The site on this 3-hydroxyacyl-CoA dehydrogenase from Microbacteriaceae poses a mixed chemical problem. Its helical surface interleaves aliphatic side chains with polar and charged ones, and an adjoining loop exposes backbone and further charges. A binder has to cover the nonpolar parts without burying polar groups unpaired.

Target sequence: MISFPAVVDILDTDQPFTEAQSILESLTLCVLEVLAGVRDLDQVARWVSEDVYHHLMQRVVLSARARQVKGERLIRPTFTIGRTVHSEPVPGVIEGVVIVHGKARTRAVALRLERLETRWRASAINVL

Starting nanobody sequence: EVQLVESGGGLVQAGGSLRLSCAASGSISNAQGMGWYRQAPGKQRVVVASISRRGLIWYSNSVKGRFTISRDNAKNTVYLQMNSLKPEDTAVYYCWLLDRDYEVYWGQGTQVTVSS

Modelled complex:
């Protein structure tokens, strides 16, 4: 079972200068759990743009349908963060890729974060 | 548990219009989102439109400007108005609902066939 108090604390904290790598990795894990059906979309809603929110909602619906068609049950995933690379192409924007190793496969998650007052908000998330 | 029943599908000529309805067995006013996806033979499922609880709407590029999603909370129904239909819109259309507890429901689907 993955413990998420530290991940949730990072996303819920008013600490604007948490390392970019920590923010990227925490949000990535939360999003992957949302897509796996084991975390409510609402828990990430304040950290993503309206467009990202809609795309995640759509992915949740399609993933739930795919599990139903295959007769699969919800399984809490285990993930290992492999590598995170990031850059700041302009002030207030972070672009990053987080490599995540799951049990069956490795995935890349591309994120674009934009500064919003005292926190970061994802304006793009692509699970590759 | 919410049951969703789609209606309004059928055979229509290219350039024509159809209005799909999705009636829910219970209140939709607190649903986090509702929408439509479609699946053409041999193709992956594609979400075509969604509407959030607060009325934020999204369309896929393939239907933007031709399709309109709306909801009527008093009738517990979501609609998809499909105009300027093309043969590539031929698919089974499924309504879906993400409820306030983030459980997902979907209907049995309604066939839309657009002849050239």
């Amino acid at each position: 079972m993955i413990s998420f108090p530290a991940v949730v604390d990072i996303l819920d904290t008013d600490q604007p200068f948490t390392e970019a790598q920590s923010i990227l990795e925490s949000l990535t894990l939360c999003v992957l759990e949302v897509l796996a059906g084991v975390r409510d979309l609402d828990q990430v809603a304040r950290w993503v743009s309206e467009d990202v929110y809609h795309h995640l909602m759509q992915r949740v619906v399609l993933s739930a349908r795919a599990r139903q068609v295959k007769g699969e049950r919800l399984i809490r995933p285990t993930f290992t963060i492999g590598r995170t690379v990031h850059s700041e192409p302009v002030p207030g924007v972070i672009e990053g890729v987080v490599i995540v190793h799951g049990k069956a496969r490795t995935r890349a998650v591309a994120l674009r974060l934009e500064r919003l007052e005292t926190r970061w908000r994802a304006s793009a998330i692509n699970v590759l | 548990e919410v049951q969703l029943v789609e209606s309004g599908g059928g055979l229509v000529q290219a350039g024509g219009s159809l209005r799909l309805s999705c009636a829910a067995s219970g209140s939709i006013s607190n649903a986090q989102g509702m929408g439509w996806y479609r699946q053409a033979p041999g193709k992956q499922r594609v979400v075509v439109a969604s509407i959030s609880r607060r009325g934020l709407i999204w369309y896929s590029n393939s239907v933007k400007g031709r399709f309109t999603i709306s909801r009527d909370n008093a009738k517990n129904t979501v609609y998809l108005q499909m105009n300027s239909l093309k043969p590539e819109d031929t698919a089974v259309y499924y309504c879906w609902l993400l409820d306030r507890d983030y459980e997902v429901y979907w209907g049995q689907g309604t066939q839309v066939t657009v002849s050239s």

Residues are numbered sequentially along each chain, not by an antibody convention. All structures and binding outcomes are computed, and none has been checked by experiment. Each variant changes the nanobody and is compared with the reference, the best design up to that point.

For Y102N, in CDR3, predicted binding strength is about level with the reference. The tyrosine lies against target D40, L41 and D42, whereas the asparagine hydrogen-bonds to D40 and the R39 backbone. Polar contacts appear to offset the lost packing. The reference is unchanged.

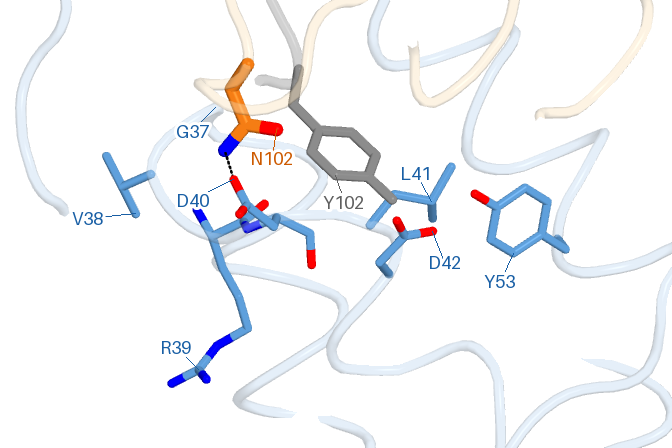
Y102N beside target residues G37 to D42 and Y53, with the old side chain gray, the new one orange and the target's residues blue. The close-ups each come from a single predicted structure, whose polar contacts are dashed; the text counts only contacts that most of the models share.

The variant with G33M in CDR1 and I51P in CDR2 is predicted to bind far worse. The original residues only graze target M57 and H54, respectively, and the variant has no reliable placement. Added bulk or a proline-distorted strand could be responsible.

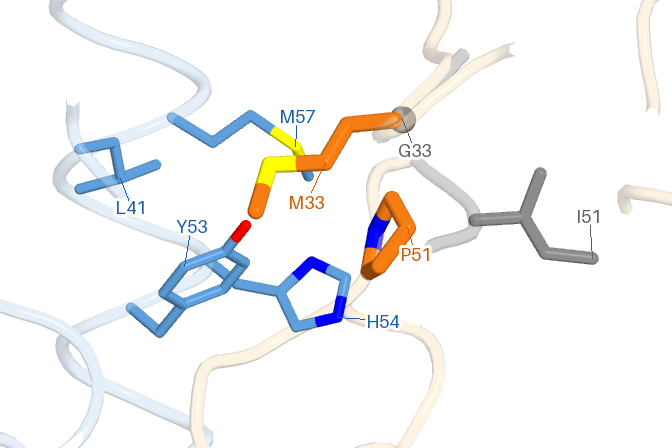
G33M and I51P, superimposed on the reference pose, with target L41, Y53, H54 and M57.

With I57T in CDR2 and V104A in CDR3, the modelled interaction is essentially preserved. Position 57 remains marginal to target H54, while alanine gives up most of the valine's packing on target V61 and A64. A smaller nonpolar side chain seems tolerable there, but neither replacement is kept.

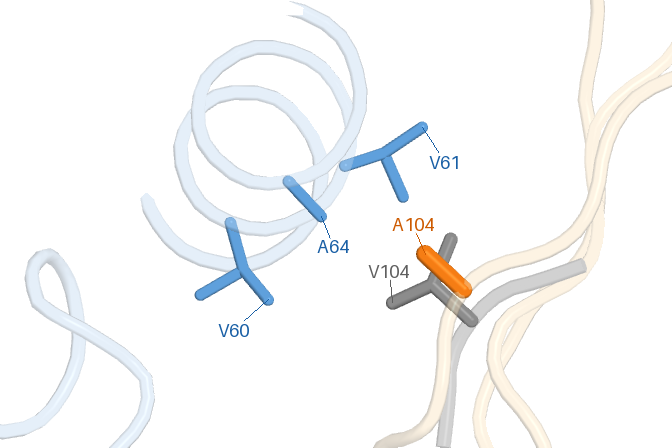
V104A with target V60, V61 and A64.

Pairing L56S with I57T in CDR2 has a favorable predicted effect. Leucine packs against target E50 and H54, while serine hydrogen-bonds to both, and T57 stays peripheral. A hydroxyl plausibly suits these polar neighbors better than a hydrocarbon, although L56S is not tested alone. The pair becomes the reference.

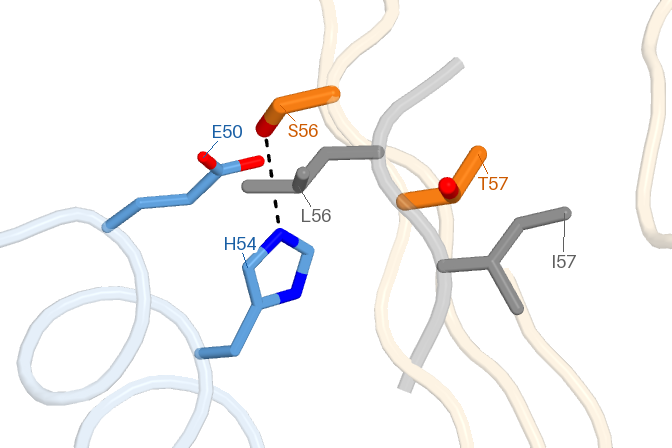
L56S and I57T with target E50 and H54.

When V104H is introduced, the predicted complex is far weaker. The valine's fit against target V61 and A64 gives way to an uncertain binding mode. A larger, polar imidazole probably cannot be accommodated on this aliphatic patch.

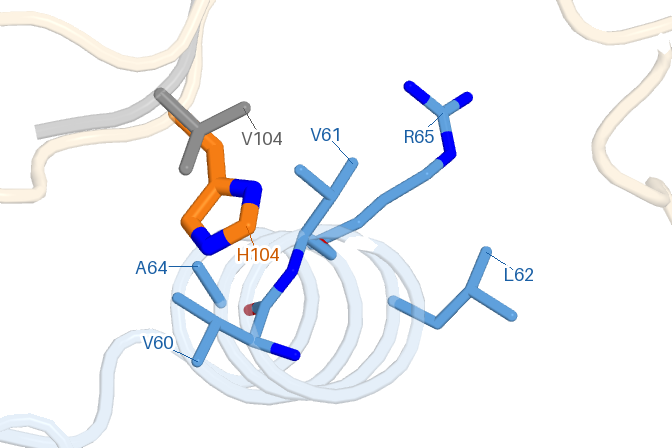
V104H, superimposed on the reference pose, with target V60, V61, L62, A64 and R65.

The combination of S50K in CDR2 and V104N is computed to lower affinity sharply. It replaces a serine hydrogen-bonded to target H54 with a long cation and puts an amide where valine meets V61 and A64. No dependable complex emerges, and either change could explain that.

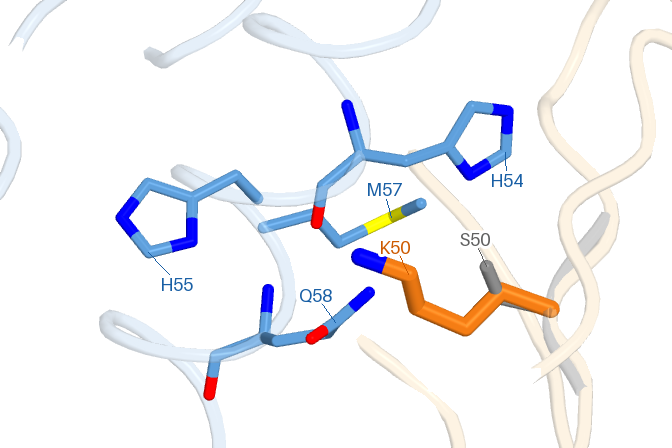
S50K, superimposed on the reference pose, with target H54, H55, M57 and Q58.

For Q32Y with G33K, both in CDR1, predicted binding strength falls far below the reference. Q32 hydrogen-bonds to target D40 and the backbone of L41 and D42, and G33 lies close to M57. The variant cannot be placed with confidence, possibly because lysine lacks room, but the two effects are not separated.

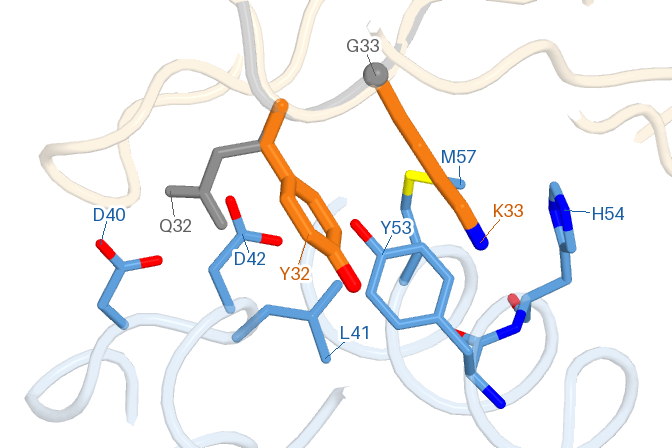
Q32Y and G33K, superimposed on the reference pose, with target D40, L41, D42, Y53 and M57.

The G33M and S50Y variant is expected to bind much more poorly. Both replacements enlarge small residues, one near target M57 and the other bonded to H54. Crowding against the helix is a reasonable inference, though no trustworthy structure is available to confirm it.

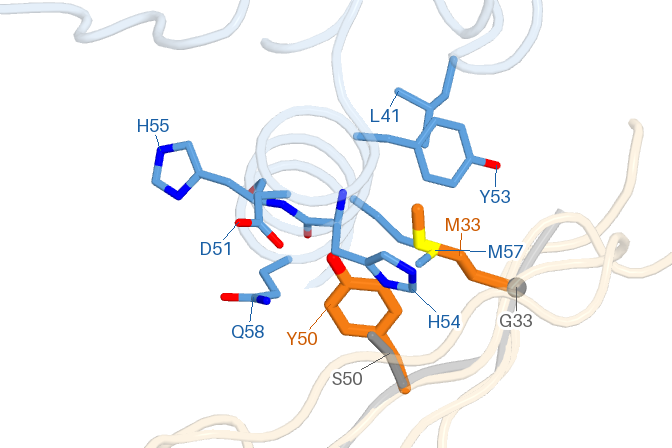
S50Y and G33M, superimposed on the reference pose, with target Y53, H54, M57 and Q58.

With W58N in CDR2 and Y102W, the modelled interaction is weakened. N58 hydrogen-bonds to target D51 and still meets H54, but lacks the indole's packing on Q58. W102 extends from the target loop to V34, V60 and L74, while binder V104 and W106 lose packing on V61 and Q68. The new contacts apparently do not repay these losses.

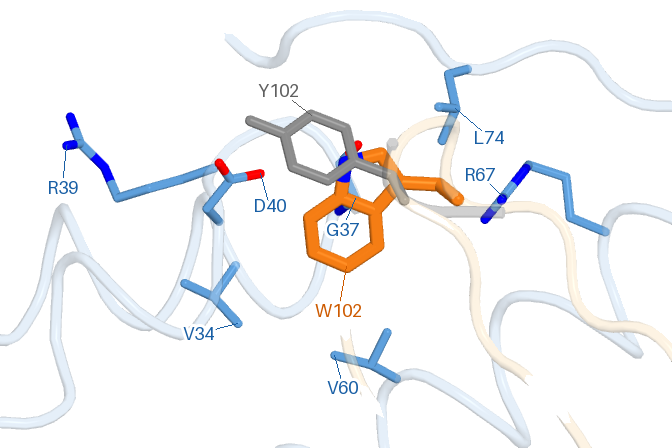
Y102W with target V34, G37, R39, D40, V60, R67 and L74.

W96I, in CDR3, has an unfavorable predicted effect. Tryptophan covers target M57 and V61, whereas isoleucine only brushes V61. Binder L98 gains contact with V61, but V104 and W106 lose packing on the helix. Hydrophobicity alone seems insufficient without the indole's breadth.

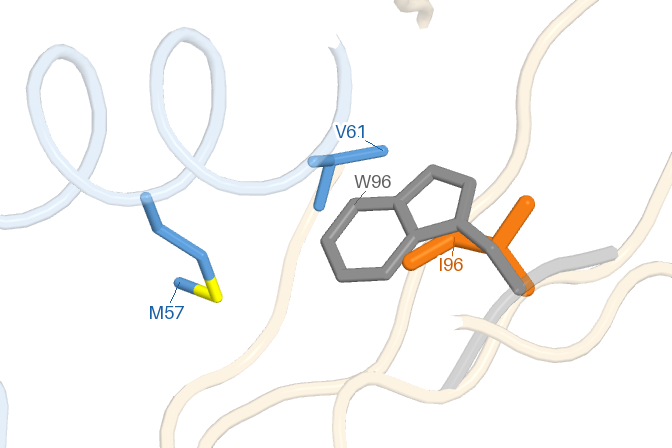
W96I with target M57 and V61.

When G33R and V104T are introduced, the computed complex is much weaker. Arginine replaces the glycine near target M57, and threonine brings a hydroxyl to the position facing V61 and A64. The binding mode is unresolved, as in every other variant that enlarges G33, although threonine may contribute.

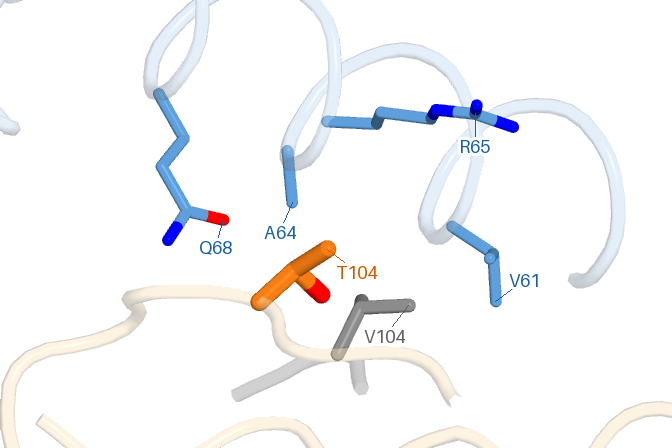
V104T, superimposed on the reference pose, with target V61, A64, R65 and Q68.

S56K with the reversion T57I is predicted to lower affinity. Lysine forms a salt bridge with target D51 and still packs on E50, but the serine's hydrogen bonds to E50 and H54 disappear. I57 makes no stable contact. An ion pair, probably exposed to solvent, may be worth less than the short-range bonds it replaces.

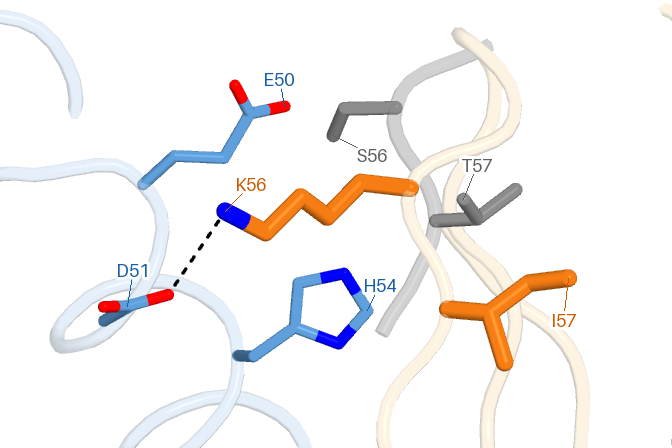
S56K and T57I with target E50, D51 and H54.

For Q32Y with M34A, both in CDR1, predicted binding strength exceeds the reference. Tyrosine retains a hydrogen bond to target D40 and trades the glutamine's backbone bonds for packing across D40, L41 and D42. Binder Y102 loses its packing on R39 and D40. Position 34 has no steady target contact before or after, so any contribution is presumably indirect. This pair forms the new reference, and its tolerance of Y32 points toward G33K as the earlier liability.

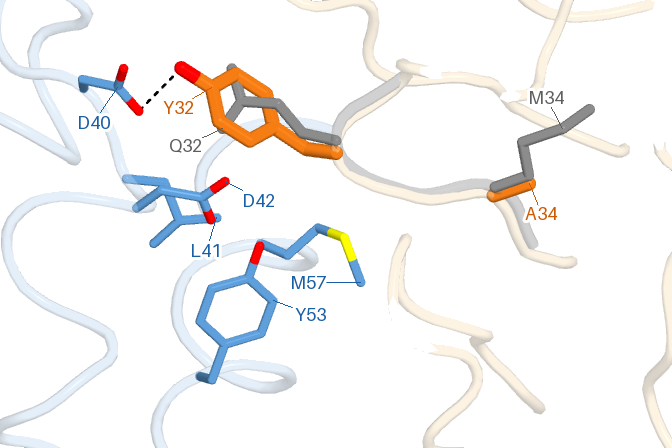
Q32Y and M34A with target D40, L41, D42, Y53 and M57.

The Y102N variant, in this background, is predicted to bind better. Asparagine gives up the tyrosine's packing on target G37 and V60, keeps hydrogen bonds to the R39 and L41 backbone, and adds one from its own backbone to D40. The same replacement is neutral in the starting design, so a compact amide may be most useful once Y32 covers the loop. It joins the reference.

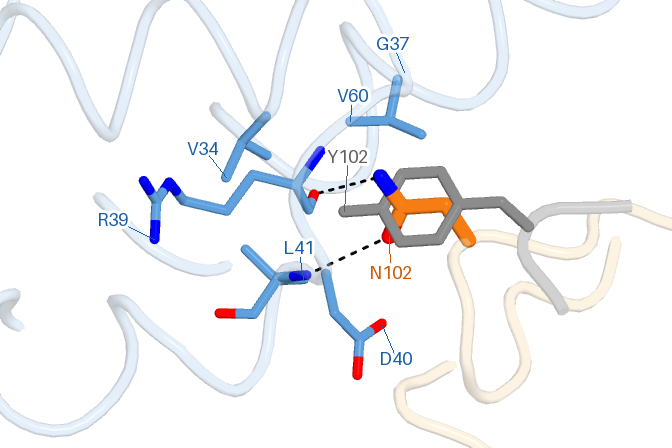
Y102N with target V34, G37, R39, D40, L41 and V60.

With Y32N and S56G, the modelled interaction is weakened. N32 still bonds to target D40, but its packing shrinks to L41. G56 retains only a backbone bond to target H54 and loses E50. Binder R100 gains salt bridges to D40 and D42, which apparently cannot make up for the lost ring and hydroxyl.

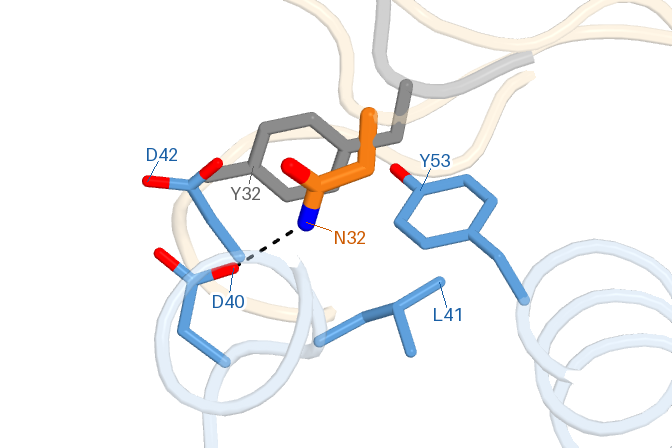
Y32N with target D40, L41, D42 and Y53.

S52N, in CDR2, has an unfavorable computed effect. Like serine, asparagine bonds to target E50 and packs on Y53, and it also reaches H54, so its own contacts do not explain the result. Binder Y32 and D101 lose backbone bonds to target Y53 and D40, suggesting that the larger residue shifts the fit.

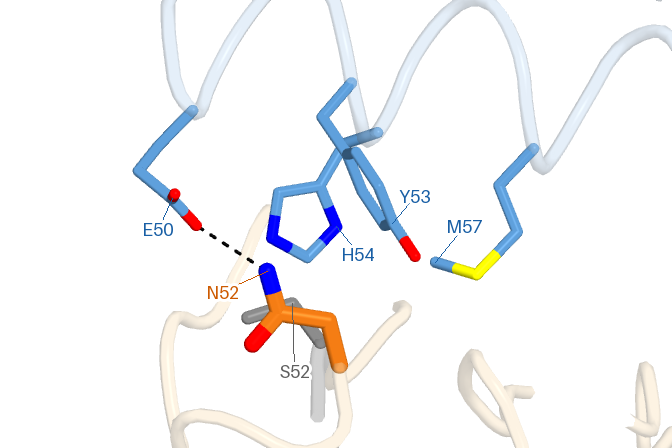
S52N with target E50, Y53, H54 and M57.

When L98W and D101E are introduced in CDR3, the predicted complex is weaker. W98 adds target L41 to the leucine's contacts with M57 and V60. E101 leaves the interface, ending a close approach of like charges with target D40 but also a backbone bond to it. Binder N102 loses its bonds to R39, D40 and L41, so either replacement may displace CDR3.

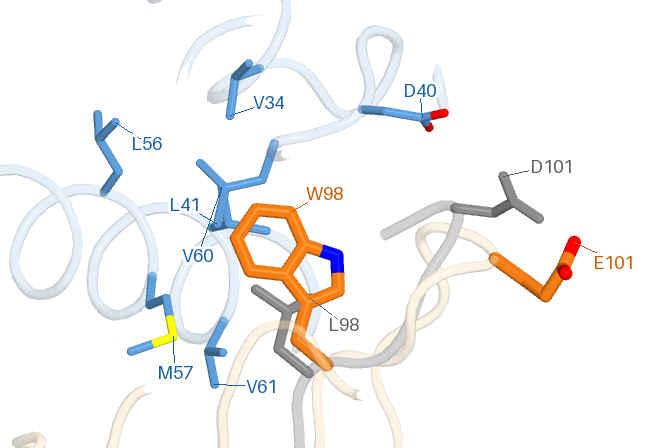
L98W and D101E with target V34, D40, L41, M57, V60 and V61.

The best design overall carries Q32Y, M34A, L56S, I57T and Y102N. Its interface is modelled with confidence, and it is predicted to bind far better than the starting nanobody.

Final sequence: EVQLVESGGGLVQAGGSLRLSCAASGSISNAYGAGWYRQAPGKQRVVVASISRRGSTWYSNSVKGRFTISRDNAKNTVYLQMNSLKPEDTAVYYCWLLDRDNEVYWGQGTQVTVSS

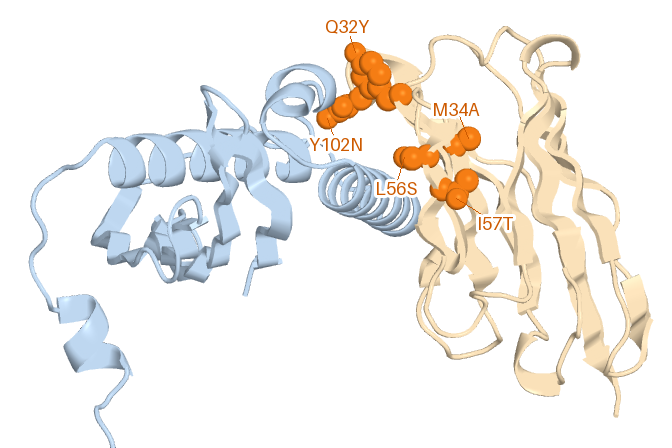
The final complex, with the target pale blue, the nanobody pale orange and side chains that differ from the start as orange spheres.

The predictions favor a binder that matches each part of the site separately. The target's nonpolar stretch from M57 to A64 calls for a broad aromatic at binder position 96, supported by L98 and a small aliphatic residue at 104. Framework Y37, V47 and W106 extend this cover to target L62, R65 and Q68, although they are never varied. Around target E50 and H54, the preferred arrangement is serine at binder positions 50, 52 and 56, with W58 lying across H54 and Q58. At target R39 to D42, it is tyrosine at binder position 32 together with asparagine at 102, which pairs with the exposed backbone.

The models argue against bulk or polarity at binder position 104, enlarged residues at 50 and 52, and loss of the indole at 96. Glycine is the safest choice at 33, though it is only ever replaced alongside another residue. Extra salt bridges or wider packing bring no predicted gain in these variants when they come at the cost of established hydrogen bonds or contact with the helix.